# Walking a minibinder across a PadR-family regulator

The starting design is a 70-residue minibinder with two helices joined by a loop. It lies against a PadR-family DNA-binding transcriptional regulator from the Bacteroidota/Chlorobiota group. All structures and binding outcomes here come from computation, not measurement.

Target sequence: MKRTAIGEFEEMVLLMVLILQDEAYMISLQNELLEKANRSITMGALHTTLSRLEKKGLLSSEMGEPTKERGGRRKRIYQVSAAGKSELNTIKEMRKSLWDQVPQFALKFG

Starting binder: SIDFDDEDFSDEILAIVDAEFGEEFNAVYAAYLALEEEQGELTEEEDEEFYADLDTLDEAFEEWLEEYLS

Folding the sequences together gives this model.
């Protein structure tokens, strides 16, 4: 049974877009997923995920201005929409609520 | 047709993209990177064509996945 509009990988991608801010483009997202989450992903799989998040209205994108960090060239920069931020907050609060209900002794016996 | 928006986007679907369309996606990216390296920057028309090619592959993948899941 699904309780959210997105899966775990989609959630991770939205978080990486927020972490990277105005530097969230294909190559930086691919690198961040590998560095921060140990997730190796192909360009195709990442592109498809970004495209679907955009179709769901959770992500948007625009052509960014050139910067030295991006090799001096324009890149498509992604942003998390208000709906995307709302979905992330819903997931975060649900997990926090469940964790708050775990008795501390249950973790210490493990 | 299969509505992707009704299902979690799972590791299984990601693996299917790689298995069935990985070479095509990689070829589009490789051409873009090679062209950028050769000329220093892409024109606006080349950037638009690059994203149009990716959109075409996304549409082809969605159509393929619809049949695969049926």
């Amino acid at each position: 049974m699904k309780r959210t509009a997105i899966g775990e990988f989609e959630e991770m991608v939205l978080l990486m877009v927020l972490i990277l801010q105005d530097e969230a483009y294909m190559i930086s997202l691919q690198n961040e997923l590998l560095e921060k989450a140990n997730r190796s992903i192909t360009m195709g799989a990442l592109h498809t995920t970004l495209s679907r998040l955009e179709k769901k209205g959770l992500l948007s994108s625009e052509m960014g201005e050139p910067t030295k960090e991006r090799g001096g060239r324009r890149k498509r920069i992604y942003q998390v929409s208000a709906a995307g931020k709302s979905e992330l907050n819903t997931i975060k609060e649900m997990r926090k609520s469940l964790w708050d209900q775990v008795p501390q002794f249950a973790l210490k016996f493990g | 047709s299969i509505d992707f928006d009704d299902e979690d986007f799972s590791d299984e679907i990601l693996a299917i993209v790689d298995a069935e369309f990985g070479e095509e996606f990689n070829a589009v990216y490789a051409a873009y990177l090679a062209l950028e390296e050769e000329q220093g920057e892409l024109t606006e028309e080349e950037d638009e064509e690059f994203y149009a090619d990716l959109d075409t592959l996304d549409e082809a993948f969605e159509e393929w996945l619809e049949e695969y899941l049926s």

Along the binder's first helix, Leu14, Val17 and Phe25 cover target Phe9, Gly44 and Ala45, while Tyr29 rests on target Met26 and Met43. Binder Glu36 and the connecting loop meet the target loop around Arg73. On the second helix, Tyr51 lies against target Arg76, Leu54 and Asp58 meet target His47, and Glu62 pairs with target Lys55.

## Step 1: D8G + Y29F

In silico, the D8G + Y29F variant's affinity is on par with the start, which remains the working design. Binder Phe29 covers target Met26 and Met43 as tyrosine does, suggesting that the hydroxyl adds little. Binder Gly8 only grazes the target.

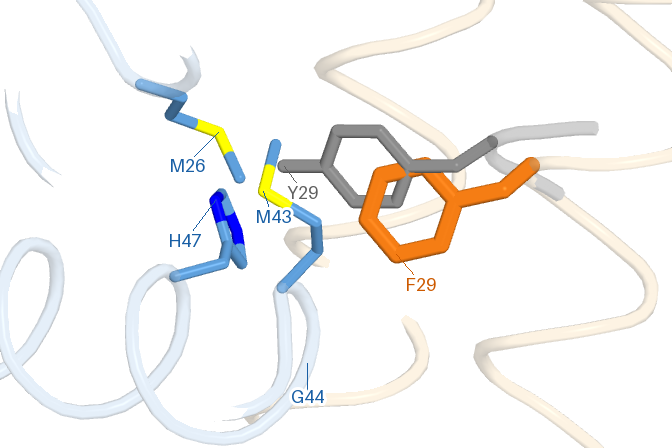
Y29F beside target Met26 and Met43, with the old side chain gray, the new one orange and target residues blue. Each close-up shows one of several predicted models, with close polar atoms joined by dashes; the text follows the consensus of the predictions, so the two can differ.

## Step 2: V17G + E36D

V17G + E36D weakens predicted binding and is dropped. Binder Val17 normally covers target Gly44 and Ala45, and binder Glu36 forms a salt bridge with target Lys75. The variant cannot be placed reliably, so lost packing, a helix loosened by glycine and aspartate's shorter reach are only possible explanations.

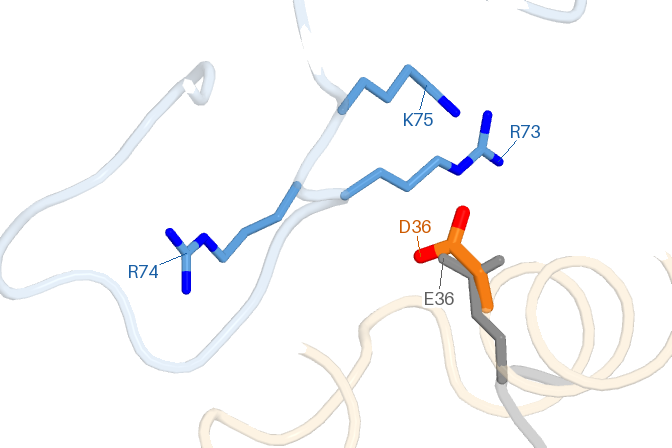
E36D with target Arg73, Arg74 and Lys75.

## Step 3: D5E + Y51F

The binder receives D5E + Y51F, and the computed outcome is essentially no change. Binder Phe51 keeps tyrosine's contact with target Arg76, so the ring may be what matters. Binder Glu5 gains only a glancing contact. Neither mutation is kept.

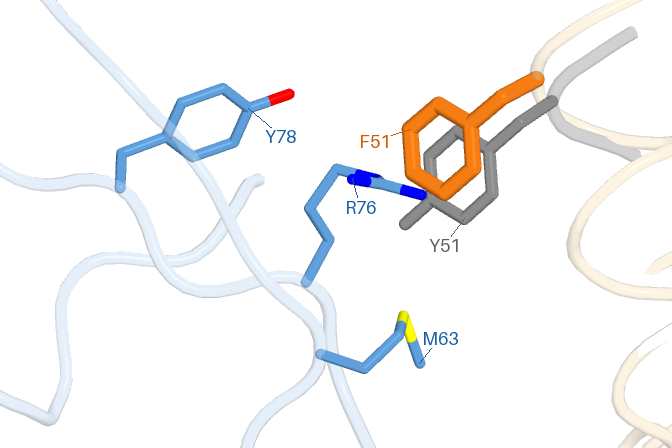
Y51F with target Met63, Arg76 and Tyr78.

## Step 4: F4I + D55E

In the model, F4I + D55E seems to bind about as strongly as the working design, which stays. Binder Ile4 gains a backbone hydrogen bond to target Arg52 without evident benefit. Neither acid at binder position 55 holds a steady contact here.

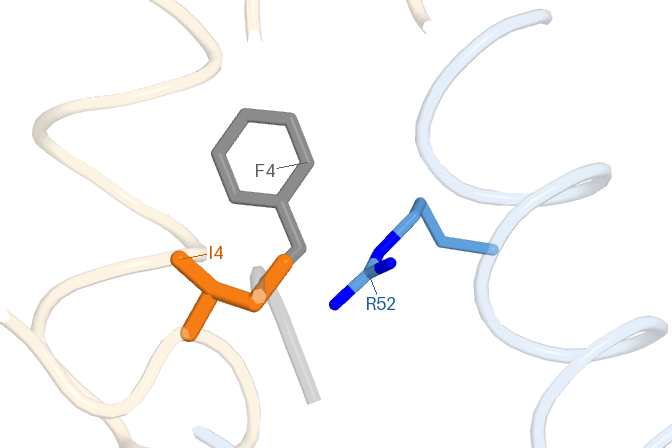
F4I beside target Arg52.

## Step 5: E41L + E62V

The computed affinity of E41L + E62V is level with the working design, and the pair is set aside. Binder position 41 moves from target Arg73 to Gly72, and binder Val62 gives up the salt bridge to target Lys55. That bridge may be dispensable, or new contacts elsewhere, with target Arg74 and His47, may compensate.

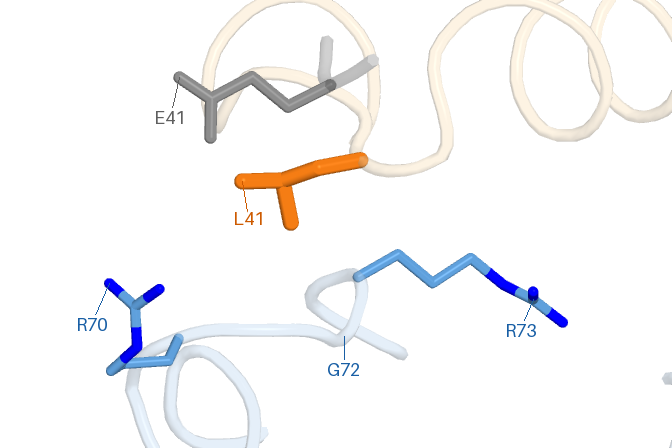
E41L with target Arg70, Gly72 and Arg73.

## Step 6: I16L + Y29W

I16L + Y29W greatly improves predicted binding and becomes the working design. Binder position 16 has no steady target contact before or after. Binder Trp29 sits on target Ile27 and Met43, whereas tyrosine sits on Met26 and Met43. Elsewhere, binder Asp8, Glu44 and Asp55 pick up target Ile6, Arg74 and His47, respectively.

Tryptophan's broad indole ring plausibly fills this hydrophobic patch better than tyrosine or the phenylalanine of step 1. That makes it the likelier contributor, although the two mutations are never tested apart.

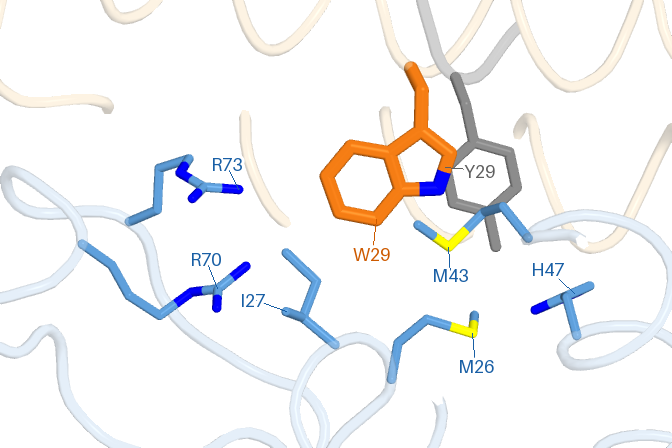
Y29W among target Met26, Ile27, Met43 and His47.

## Step 7: L54M + D58V

The next change is L54M + D58V, and the predicted outcome is an improvement, so both carry forward. Binder Met54 stays against target His47, though without leucine's backbone hydrogen bond. Binder Val58 packs against target Thr48 and Ser51, giving up aspartate's hydrogen bonds to them and its salt bridge to target Lys55.

Why might losing polar bonds help? Burying a carboxylate means stripping away its water, a cost those bonds may not repay. Flexible methionine may also fit its surroundings better.

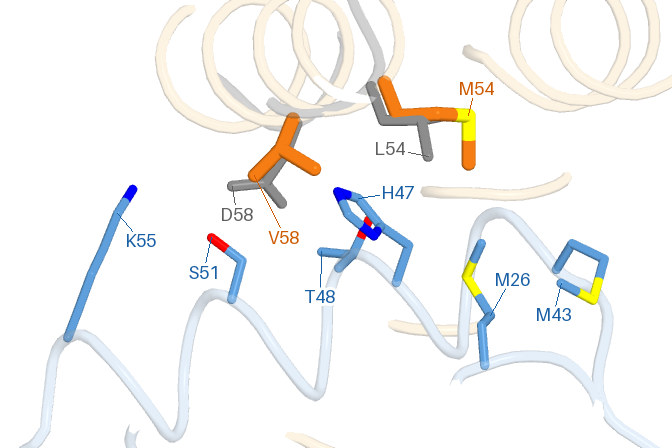
L54M + D58V with target Met43, His47, Thr48, Ser51 and Lys55.

## Step 8: E44L + E59D

E44L + E59D appears, as modelled, to bind more strongly than the working design, and replaces it. Binder Leu44 trades a salt bridge with target Arg74 for packing against it; remember that arginine has a hydrocarbon stem as well as a charged tip. The backbone of binder Thr43 also gains a hydrogen bond to that arginine.

Binder Asp59 forms a salt bridge with target Lys55, where glutamate has no steady partner. Either site could supply the gain.

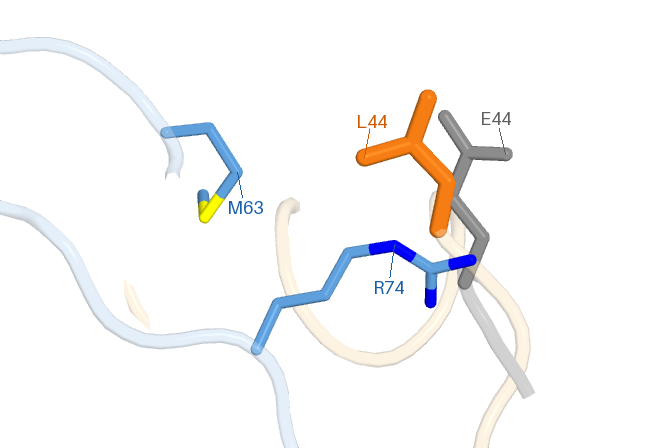
E44L with target Met63 and Arg74.

## Step 9: F4A + Y51F

In silico, F4A + Y51F roughly matches the working design's affinity and is not adopted. Binder position 4 has no lasting contact either way. Binder Phe51 loses a hydrogen bond to the backbone of target Arg76 but still packs against Met63 and Arg76, again suggesting that the ring suffices.

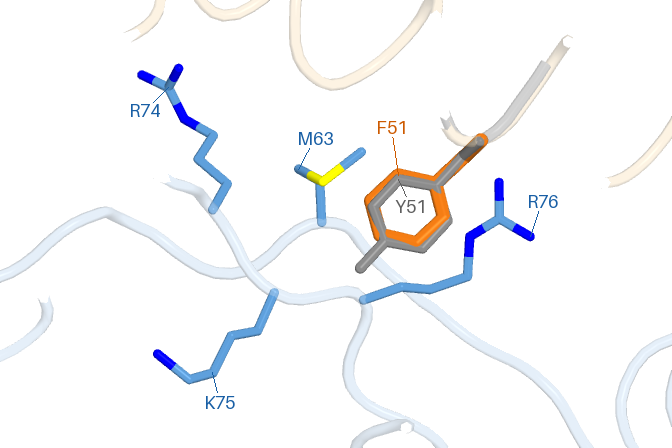
Y51F beside target Met63 and Arg76.

## Step 10: E7V + D47Y

E7V + D47Y weakens modelled binding and is discarded. Binder Asp47 holds target Arg74 through a salt bridge and a hydrogen bond to its backbone, while tyrosine merely packs against target Met63 and Arg74. Binder Val7 gains a backbone hydrogen bond to target Arg52, but binder Tyr32, Leu33 and Leu42 lose contacts with target Gly72 and Arg73. A looser hold on this loop may explain the decline.

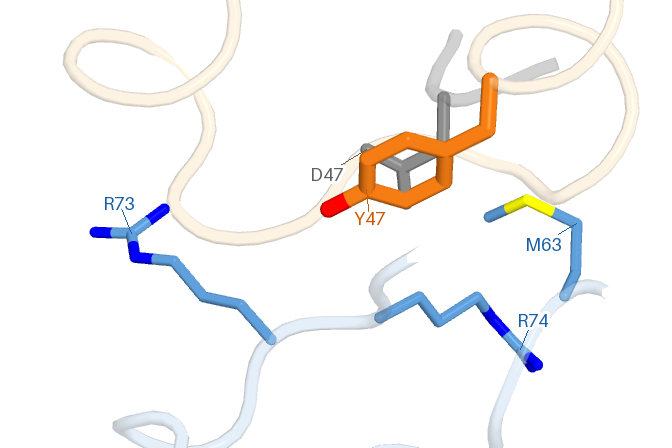
D47Y with target Met63, Arg73 and Arg74.

## Step 11: L33R + E41Q

With L33R + E41Q, the predicted outcome is a decline, and the working design stands. Binder Leu33 rests on target Arg73, whereas arginine finds no steady contact, perhaps because like charges repel. Binder Tyr32 and Leu42 also let go of target Arg73. Binder position 41 only brushes the loop in either form.

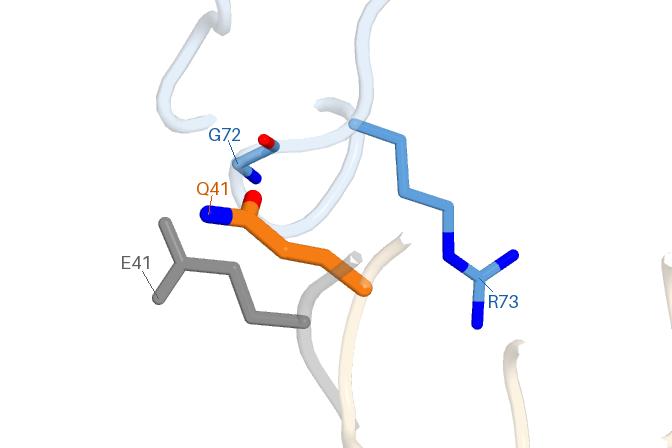
E41Q beside target Gly72 and Arg73.

## Step 12: L44F + E48V

The L44F + E48V variant seems, by prediction, to bind less strongly, and is not kept. Binder Phe44 still meets target Arg74, and binder Val48 loses only a faint touch on target Met63. These local changes explain little, but binder Tyr32, Leu33 and Leu42 again lose contacts with the target loop.

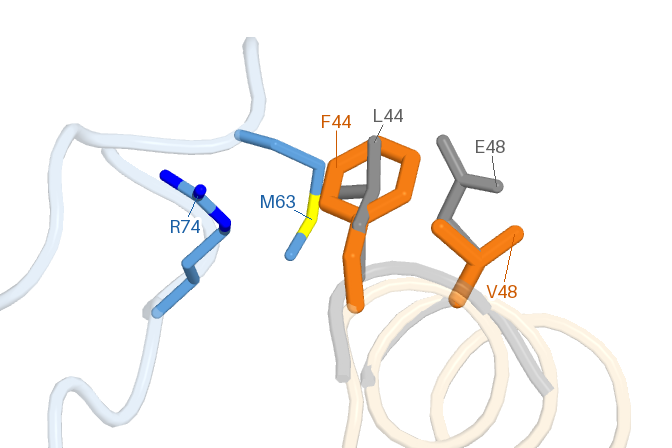
L44F + E48V with target Met63 and Arg74.

## Step 13: L14F + D55T

Computed affinity for L14F + D55T falls far below that of the working design, which is retained. Binder Phe14 touches target Phe9, Ile41 and Ala45 as leucine does, but the binder shifts, possibly to accommodate the ring. Binder Thr55 loses aspartate's hydrogen bond to target His47 and salt bridge to target Arg76. Crowding, lost polar bonds or both could be responsible.

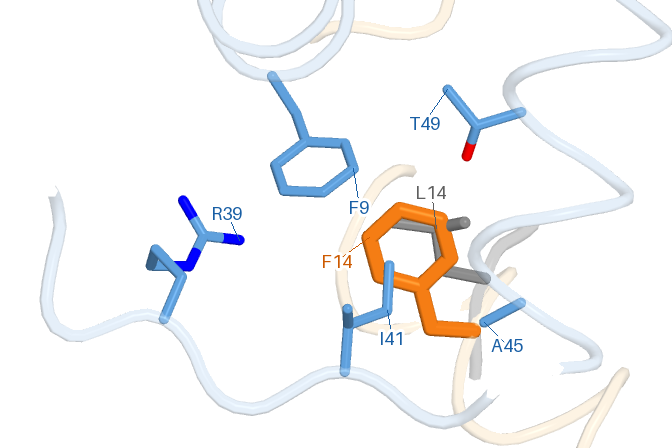
L14F among target Phe9, Ile41 and Ala45.

## Step 14: D5L + G40Y

D5L + G40Y sharply weakens predicted binding and is rejected. In the working design, binder Asp5 has no steady partner, while binder Gly40 bonds backbone to backbone with target Gly72. Glycine permits turns that other residues resist, so tyrosine may distort the loop. Without a reliable placement for the variant, this remains conjecture.

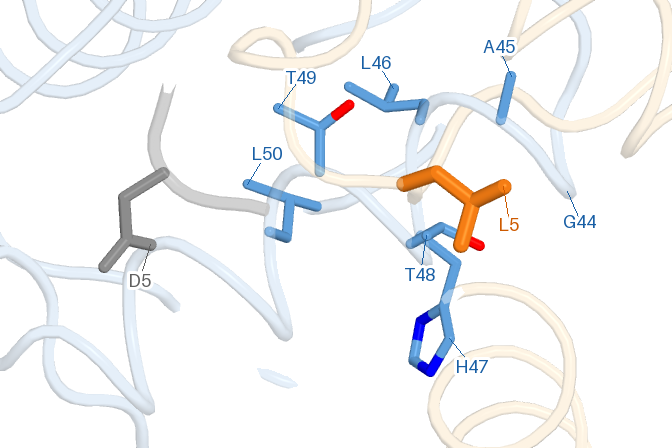
D5L, with the variant laid onto the working design's pose, and target residues Gly44 through Leu50.

## Step 15: D47G + V58I

The binder takes D47G + V58I, and the computed outcome is a large decline, so neither stays. Binder Gly47 loses aspartate's hold on target Arg73 and Arg74 and may destabilize its own helix. Binder Ile58 lies on target His47 and Thr48 instead of Thr48 and Ser51, and binder Asp18 loses its hydrogen bond to target Thr42. The mutations' shares cannot be separated.

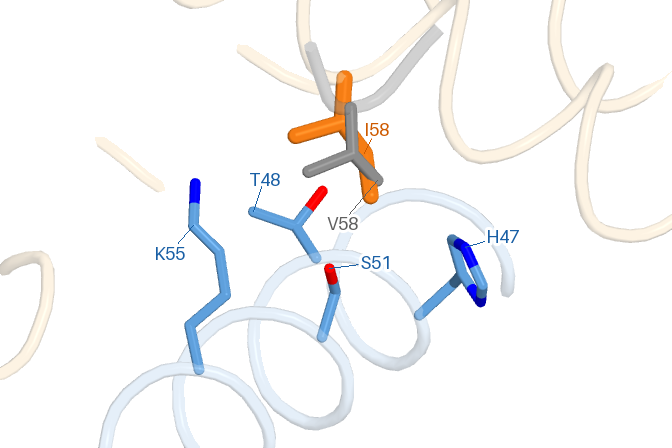
V58I with target His47, Thr48, Ser51 and Lys55.

## Step 16: E36D + D47W

As modelled, E36D + D47W appears to bind less strongly than the working design and is dropped. Binder Asp36 keeps the salt bridge to target Arg73 but loses the hydrogen bond to target Gly72. Binder Trp47 lies against target Met63 and Arg74 without aspartate's polar bonds. As in step 10, aromatic packing seems a poor substitute.

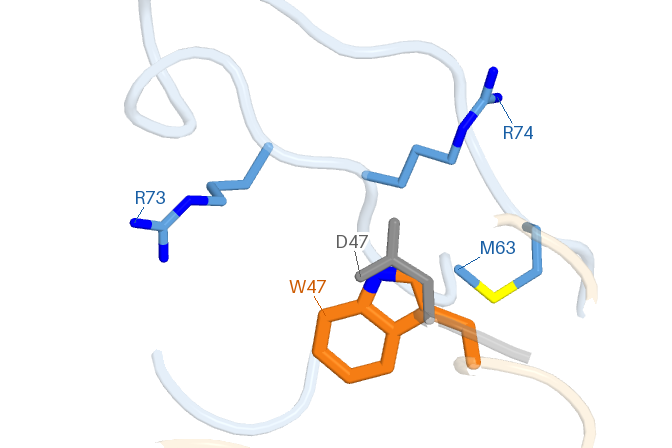
D47W with target Met63, Arg73 and Arg74.

## The resulting design: I16L + Y29W + E44L + L54M + D58V + E59D

The best design is the one reached in step 8. It is predicted to bind far better than the start, with a confidently modelled interface.

Final binder: SIDFDDEDFSDEILALVDAEFGEEFNAVWAAYLALEEEQGELTLEEDEEFYADMDTLVDAFEEWLEEYLS

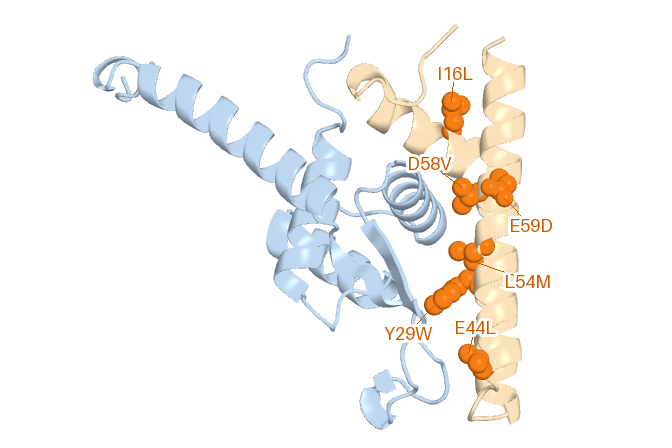
The final complex, with the target pale blue, the binder pale orange and side chains that differ from the start as orange spheres.

## What this target wants from a binder

Against the target's helices, the predictions favor well-sized hydrophobic side chains: binder Trp29 on target Met26, Ile27 and Met43, binder Met54 on target Met43 and His47, and binder Val58 on target Thr48 and Ser51. Binder Leu14 and Val17 complete the packing around target Ala45.

At the target loop from Gly72 to Arg74, they favor a mixture. Binder Glu36 and Asp47 pair with the arginines, Tyr32, Leu33 and Leu44 pack against them, and Gly40, Leu42 and Thr43 supply backbone hydrogen bonds. Nearby, binder Asp55 and Asp59 complement target Arg76 and Lys55, and binder position 51 accepts tyrosine or phenylalanine.

Because mutations come in pairs, the warnings are inferences. The predictions disfavor variants that replace binder Asp47 or Gly40, put arginine at 33, shorten 17 or 36, remove the acid at 55, or place phenylalanine at 14 or 44. The most common feature of the variants predicted to be weaker is lost contact with the target's arginine-rich loop.